# Mutating a minibinder against a pyridoxamine 5'-phosphate oxidase family protein

The target is a pyridoxamine 5'-phosphate oxidase family protein from Actinomycetes.

Target sequence: MQSVGEDLEILGREECTALLRSAPVGRVVYTDQALPAIQPVTFVLDGDEAVIIRTAPGSKFDAALRGAIVAFEVDAFDSAARAGWSVTVVGQARAVSDPAEAARLARLPLQPWAPGPRHHFIRVPLWRVTGRRIAPGGPPPGC

Starting binder sequence: GRPFSEEELADPNSPGFKKEAALIEYMVDAFIFGIPPSDLPLEEFTEADKEILARHAKEIQDMFRRAFGIQ

Predicted complex (target, then binder):
Amino acid sequence: MQSVGEDLEILGREECTALLRSAPVGRVVYTDQALPAIQPVTFVLDGDEAVIIRTAPGSKFDAALRGAIVAFEVDAFDSAARAGWSVTVVGQARAVSDPAEAARLARLPLQPWAPGPRHHFIRVPLWRVTGRRIAPGGPPPGC
Amino acid sequence: GRPFSEEELADPNSPGFKKEAALIEYMVDAFIFGIPPSDLPLEEFTEADKEILARHAKEIQDMFRRAFGIQ
Repeated sequence: MQSVGEDLEILGREECTALLRSAPVGRVVYTDQALPAIQPVTFVLDGDEAVIIRTAPGSKFDAALRGAIVAFEVDAFDSAARAGWSVTVVGQARAVSDPAEAARLARLPLQPWAPGPRHHFIRVPLWRVTGRRIAPGGPPPGC
Repeated sequence: GRPFSEEELADPNSPGFKKEAALIEYMVDAFIFGIPPSDLPLEEFTEADKEILARHAKEIQDMFRRAFGIQ
């Protein structure tokens, strides 16, 4: 068998949600006018049900996400060790329009970023969750 | 416009959702992680589709570097 460049482990949903809680920043992958787009964002999990992203009301980013299928991806890699993990969530992104729901989301633990008294929230449900751990399959190069 | 209605995309069991989800998952693997299309289990995509997406991998990686402020 080959000493492939990496070992890949598929992670279960519970570990994926734990990893999502451990990271302050992720990235949204979406299509903007038929082109791929990637946007880094701060986020919070709403229980084990959804990723919550704060956006500026009326922004082009906010408008592009409404009703689209998007991915939300978080990773941590140590390039020297050639090891790390990645979690990807796929779901339909929707703006939160219900004021009671927005008020509830505003009380979730805040991530450090740009504070403000008004938030527009995008919800990405955890409809598909995929997690991968990557570890070196052989000795590090040049040791 | 989009090829699938917002209502169809709201149903994770619909063909429209499954196709859009497969495309987005492919974009994550190919563009963020640099996984060659030949190594991806992408039964929904033709070889021509895979070639088109592979050509854009560097453009997406550069966009990722800019988005995270990487030098």

All structures and binding outcomes here are computed predictions, not measurements.

## Round 1: A10Q/I35L

The starting binder is the first template, the design a variant must beat. Its A10, in helix 1, grazes target Q92, R94 and W127, while loop residue I35 grazes target R132. Compared with the template, A10Q/I35L produces looser predicted binding.

The variant cannot be placed reliably on the target, so its contacts offer no explanation. Neither mutation is kept.

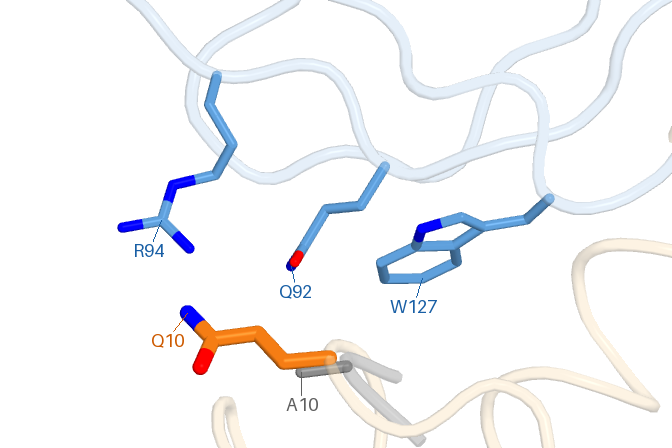
A10Q, with the old side chain in gray, the new one in orange, and target Q92, R94 and W127 in blue. Dashes in these pictures mark polar contacts in a single prediction; only those that persist from model to model count as bonds in the text.

## Round 2: A10K/I24M/I32F

Binder A10 changes again, along with two helix 2 residues: I24, which rests on target Y30, V70 and A71, and I32, which meets target R27. The A10K/I24M/I32F form is predicted to perform worse than the template.

Its position on the target is uncertain. The longer side chain at 10 or the ring at 32 may fit poorly, but neither is tested alone.

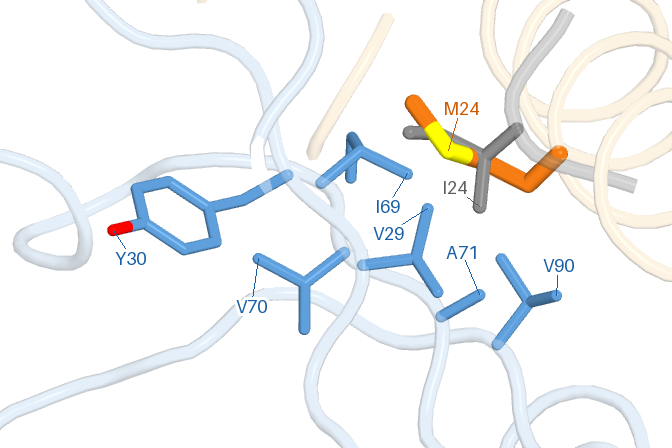
I24M beside target V29, Y30, I69, V70, A71 and V90.

## Round 3: I24M/F33H

I24M returns at the target's Y30, V70 and A71 patch, paired with a change to binder F33, which lies against target F77 and S86. Predicted affinity after I24M/F33H is improved, and this variant becomes the template.

M24 contacts target V29, I69, V70 and A71, and H33 hydrogen-bonds to target S86. Flexible methionine may follow the strand surface better than branched isoleucine, while histidine offers a ring with polar atoms. Either could account for the gain.

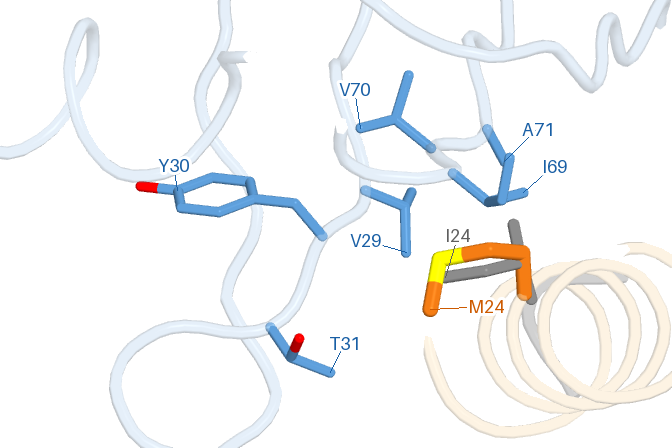
I24M among target V29, Y30, T31, I69, V70 and A71.

## Round 4: L9S/I32Y/I60Y

In the new template, L9 in helix 1 touches target I69, and I32 touches target R27, I38 and E73. I60, in helix 3, has no consistent partner. L9S/I32Y/I60Y is expected to make the binder far inferior to the template.

No trustworthy binding arrangement emerges. Serine plausibly gives up hydrophobic contact, and the tyrosines may be too bulky.

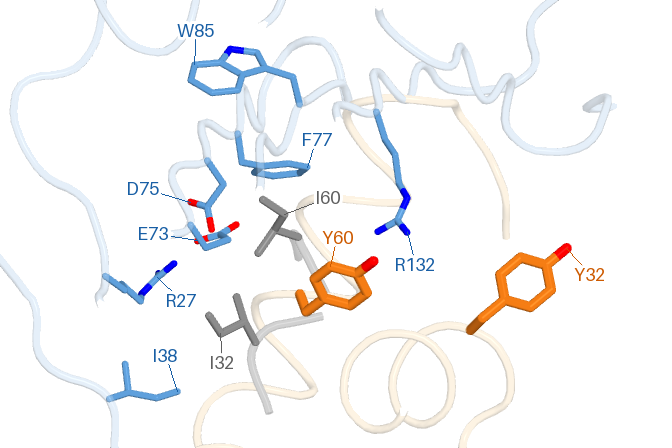
I32Y and I60Y, laid onto the template's pose, near target R27, I38, E73, F77 and R132.

## Round 5: K18R/I32V/F64Y

Binder K18, in helix 2, brushes target R128, I32 sits against target R27, I38 and E73, and F64 in helix 3 makes no lasting contact. Predicted binding with K18R/I32V/F64Y holds about level, and the template stays.

R18 still only brushes R128, Y64 finds no partner, and V32 keeps R27 and E73 but loses I38. Binder M27 and F31 gain target T31 and P36 respectively, while M24 loses target V29. These conservative changes seem tolerated, at least together.

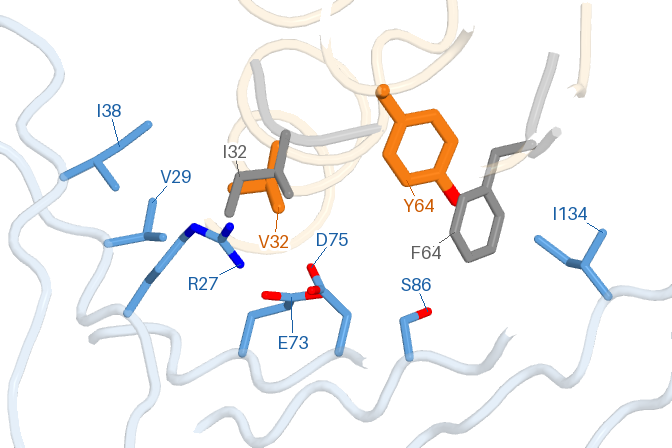
I32V and F64Y with target R27, V29, I38, E73 and D75.

## Round 6: K19L/S38T/A67V

Binder K19 in helix 2, S38 in a loop and A67 in helix 3 all lack stable contact with the target. For K19L/S38T/A67V, the predicted binding verdict is strongly favorable, and all three mutations enter the template.

V67 now meets target P36, and the binder shifts. Its F17 gains target V90, M27 gains T31 and F31 gains P36, while M24 loses V29. Valine against the nonpolar proline ring may anchor helix 3, although L19 and T38, still away from the target, could help indirectly.

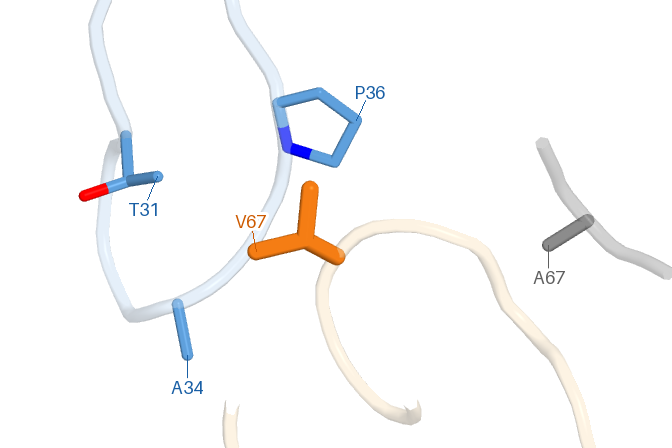
A67V, with the old binder laid onto the new pose, beside target T31, A34 and P36.

## Round 7: A10Y/E20L/R66Y

Binder A10 lies just within reach of target Q92, R94 and W127. E20, in helix 2, leans on target I69, and R66, in helix 3, on target A34. Relative to the template, A10Y/E20L/R66Y produces much looser predicted binding.

The complex is too uncertain to assign contacts. Tyrosine may crowd position 10, and removing two charged side chains may also be costly.

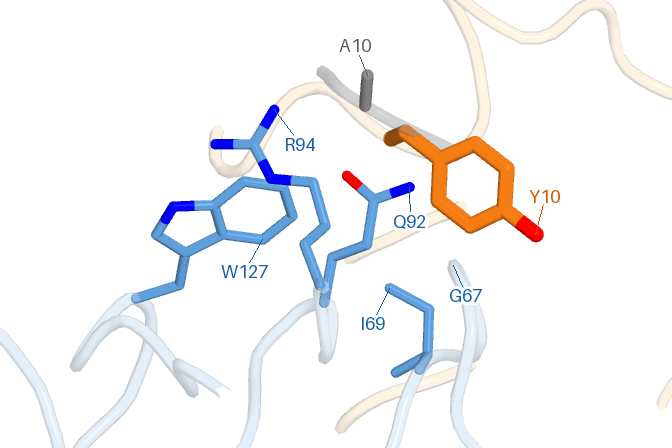
A10Y near target G67, I69, Q92, R94 and W127.

## Round 8: L9V/A21G/I32L

Binder L9 contacts target I69, A21 contacts target R128, and I32 contacts target R27, I38 and E73. In the prediction, the L9V/A21G/I32L form performs far worse than the template.

V9 and L32 keep the same partners, but G21 only skims target I69, V90 and R128. Binder F17 gains target G91, and V28 loses target E73. Glycine is a reasonable suspect, since it removes a contacting methyl group and tends to destabilize helices.

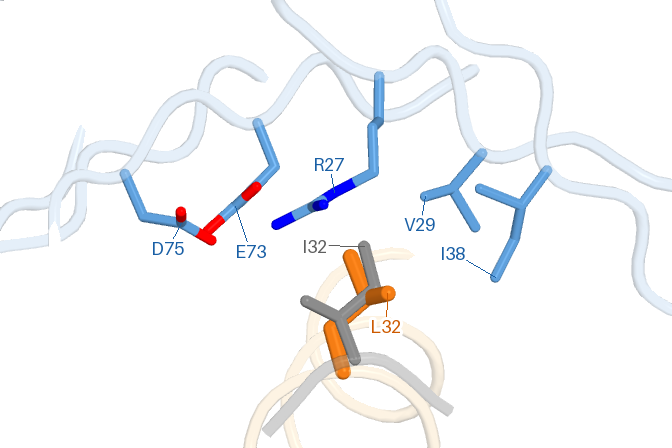
I32L with target R27, V29, I38, E73 and D75.

## Round 9: F31L/R66K

Binder F31, in helix 2, lies against target P36, and R66 against target A34. Computed affinity after F31L/R66K is reduced, so the template stands.

L31 touches both P36 and I38 of the target, whereas K66 loses hold of A34. Aromatic rings often pair well with proline, so leucine may be a poorer partner despite its added contact. The shorter lysine could also contribute.

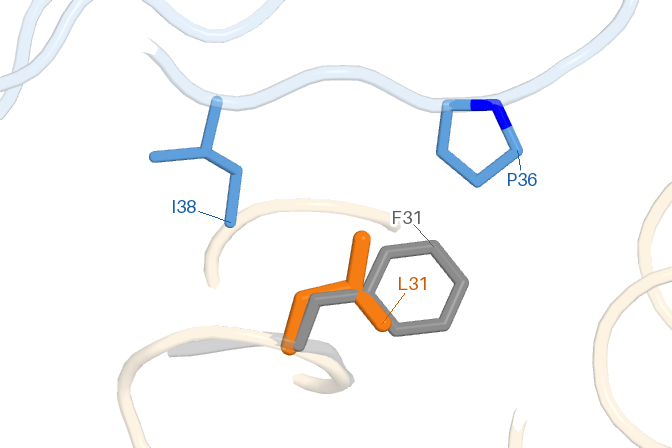
F31L beside target P36 and I38.

## Round 10: M24I/P37K/M63L

Binder M24 sits on target I69 and V70, while loop residue P37 and helix 3 residue M63 have no regular partner. M24I/P37K/M63L is predicted to leave the binder far inferior to the template.

I24 reaches target V29, Y30, V70, A71 and V90 but not I69, and K37 and L63 remain unengaged. Binder V28 gains target T88, and F17 loses target V90. Touching more residues need not mean fitting better: isoleucine may displace F17, or the loop may need proline's rigidity.

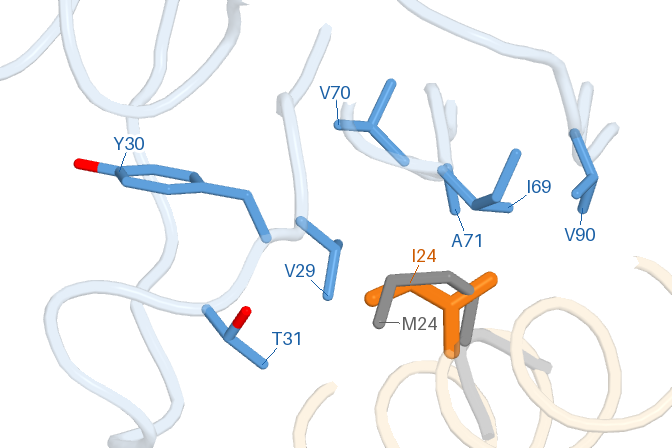
M24I among target V29, Y30, I69, V70, A71 and V90.

## Round 11: E20L/M24I/H33N

Along binder helix 2, E20 touches target I69, M24 touches I69 and V70, and H33 now hydrogen-bonds to target E73. Modelled binding with E20L/M24I/H33N worsens sharply.

There is no dependable placement to inspect. Asparagine may be too short to replace histidine's bond, but E20L and M24I have each appeared in another losing variant, so the cause stays open.

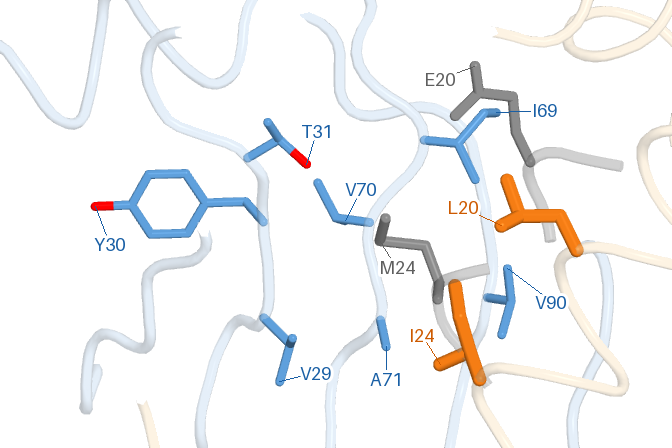
M24I and E20L near target V29, Y30, I69, V70 and A71.

## Round 12: R2Q/A10S/R66K

Binder R2, in the N-terminal loop, hydrogen-bonds to target T31. A10 skims target Q92, R94 and W127, and R66 rests on target A34. The computed binding verdict on R2Q/A10S/R66K is strongly unfavorable.

Q2 merely grazes target G67, S10 keeps alanine's faint contacts, and K66 again loses A34. Binder M24 gains target A71, while E6 loses target G67. The arginines may help secure the target's T31 to A34 stretch.

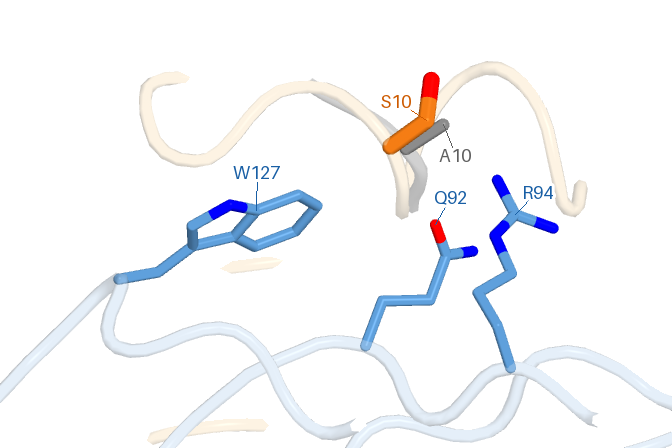
A10S beside target Q92, R94 and W127.

## Round 13: E20D/E25L/V28L

Binder E20 touches target I69, and V28 touches target V29 and E73. Between them, E25 lies against target V90 and forms a salt bridge with target R128. E20D/E25L/V28L produces far looser predicted binding than the template.

The variant has no credible bound position. Leucine cannot form the salt bridge, which is a likely cost, and added bulk at 28 may push the helix off the strands.

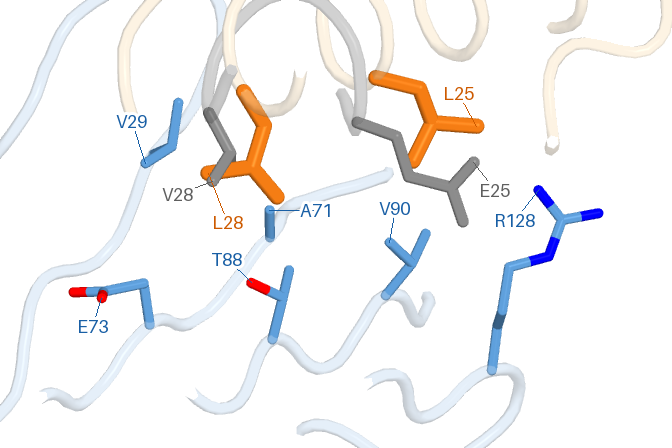
V28L and E25L with target V29, E73, T88, V90 and R128.

## Round 14: A10I/F17Y/M27V

The lightly contacting binder A10 changes with two well-connected helix 2 residues. F17 meets target I69, V90, W127 and R128, and M27 meets target V29, T31 and P36. The A10I/F17Y/M27V form is expected to perform far worse than the template.

Its docking is unresolved. Tyrosine might bury an unpaired hydroxyl, valine lacks methionine's reach, and isoleucine may crowd position 10.

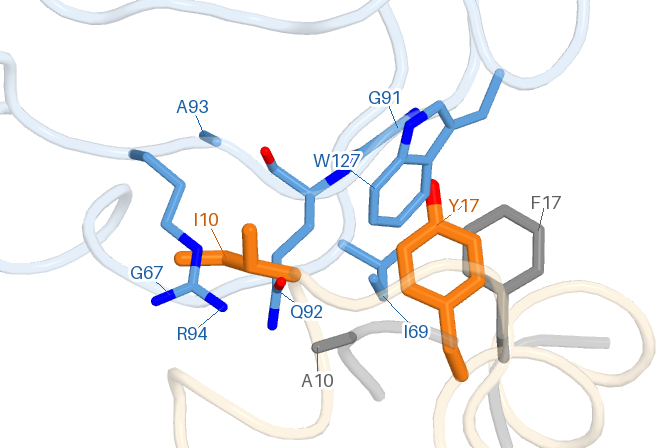
F17Y and A10I, laid onto the template's pose, near target I69, G91, Q92, R94 and W127.

## Round 15: A22N/M24A/H33Q

In binder helix 2, A22 has no persistent target contact, M24 covers target I69 and V70, and H33 bonds to target E73. Predicted affinity after A22N/M24A/H33Q is greatly reduced.

New contacts cannot be read with confidence. Alanine probably leaves a gap over the hydrophobic patch, asparagine is a poor helix former, and glutamine may not reproduce histidine's geometry.

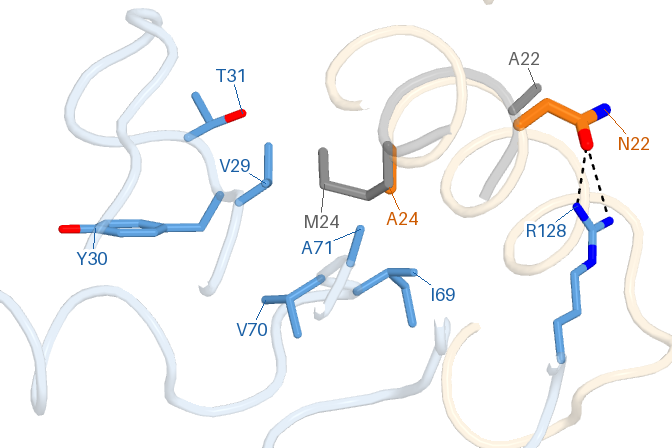
M24A and A22N with target V29, I69, V70, A71 and R128.

## Round 16: E20F/M27V/I32S

Binder E20 contacts target I69, M27 spans target V29, T31 and P36, and I32 meets target R27, I38 and E73. By prediction, E20F/M27V/I32S makes the binder much inferior to the template.

No reliable complex results. Shrinking both 27 and 32 likely strips nonpolar surface from the interface, and a ring at 20 apparently does not compensate.

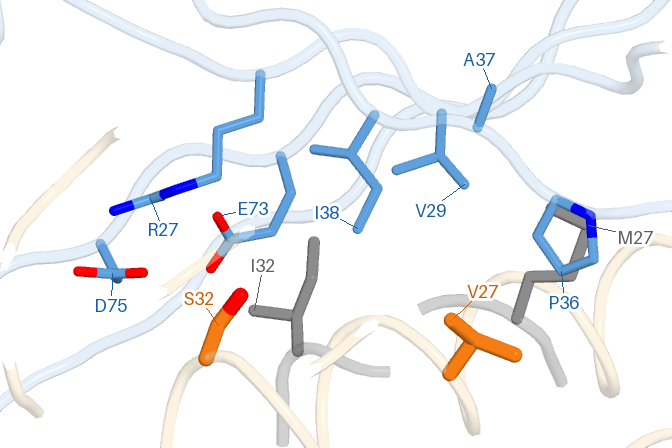
M27V and I32S near target R27, V29, P36, I38 and E73.

## Round 17: P15V/Y26F/M63R

Binder P15 and Y26 in helix 2, and M63 in helix 3, make no sustained contact with the target. Predicted binding with P15V/Y26F/M63R improves, and this variant becomes the template.

R63 hydrogen-bonds to target T31, while V15 and F26 stay out of the interface. Arginine's long side chain and polar tip suit a threonine hydroxyl in a way that methionine and the earlier leucine do not. That may explain the gain, though the other mutations could act through the fold.

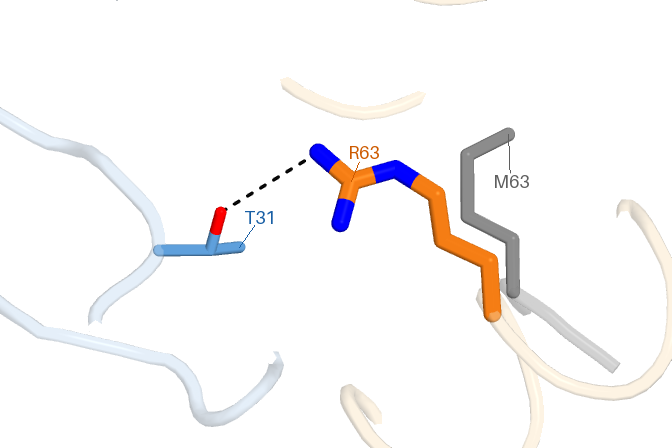
M63R beside target T31.

## Round 18: F31L/H33F/R66K

Binder F31 rests on target P36 and R66 on target A34, while H33 now hydrogen-bonds to target E73 and R132. For F31L/H33F/R66K, the predicted binding verdict is unfavorable, and the template is retained.

L31 trades P36 for target I38, and F33 lies against target E73, F77 and S86 without those bonds. K66 keeps A34 this time, and binder M27 gains target Y30. Losing the hydrogen bonds may matter, but F31L/R66K already fares worse in round 9, so H33F cannot be singled out.

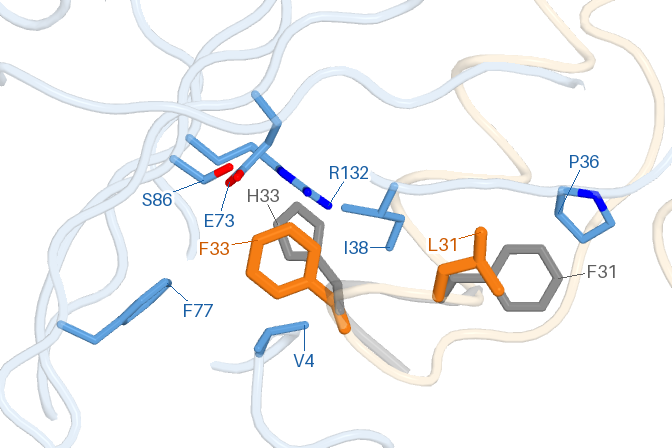
H33F and F31L with target P36, I38, E73, F77, S86 and R132.

## The resulting design

The best design comes from round 17. It carries P15V/K19L/I24M/Y26F/F33H/S38T/M63R/A67V, has a confidently modelled interface, and is predicted to bind far better than the starting binder.

Final sequence: GRPFSEEELADPNSVGFKLEAALMEFMVDAFIHGIPPTDLPLEEFTEADKEILARHAKEIQDRFRRVFGIQ

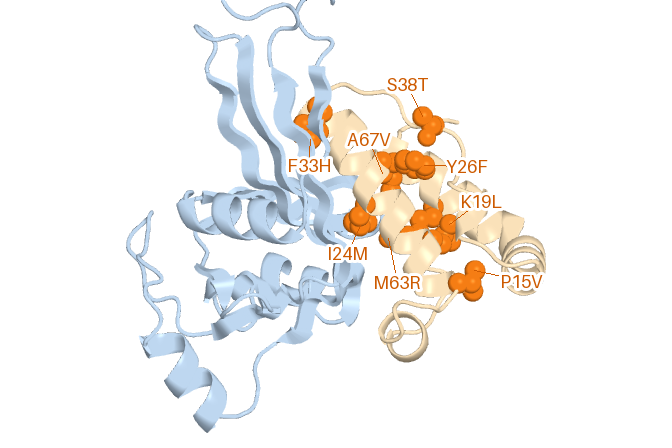
The whole final complex, with the target pale blue, the binder pale orange, and side chains that differ from the start as orange spheres.

## What this target wants from a binder

The predictions favor a helix that lays hydrophobic side chains across the target's strands. In binder helix 2, that means phenylalanine at 17 against target I69, V90 and W127, flexible methionines at 24 and 27, and phenylalanine at 31 against target P36. Compact A21 and V28 sit between them, and position 32 suits a beta-branched isoleucine or valine. Binder L9 and E20 add cover over target I69.

Polar contacts border this surface. Binder E25 and E44 form salt bridges with target R128, and D29 forms one with target R132. H33 hydrogen-bonds to target E73 and R132, and E6 makes a backbone hydrogen bond with target Q92. In helix 3, the favored design presents arginine at 63 to target T31, arginine at 66 to target A34, and valine at 67 to target P36.

Because the mutations come in groups, the cautions are inferences. The predictions disfavor combinations that enlarge binder A10, replace E20 or R66, put glycine at 21, remove the charge at 25, shorten the methionines at 24 and 27, take the ring from 31, or place an aromatic residue, leucine or serine at 32.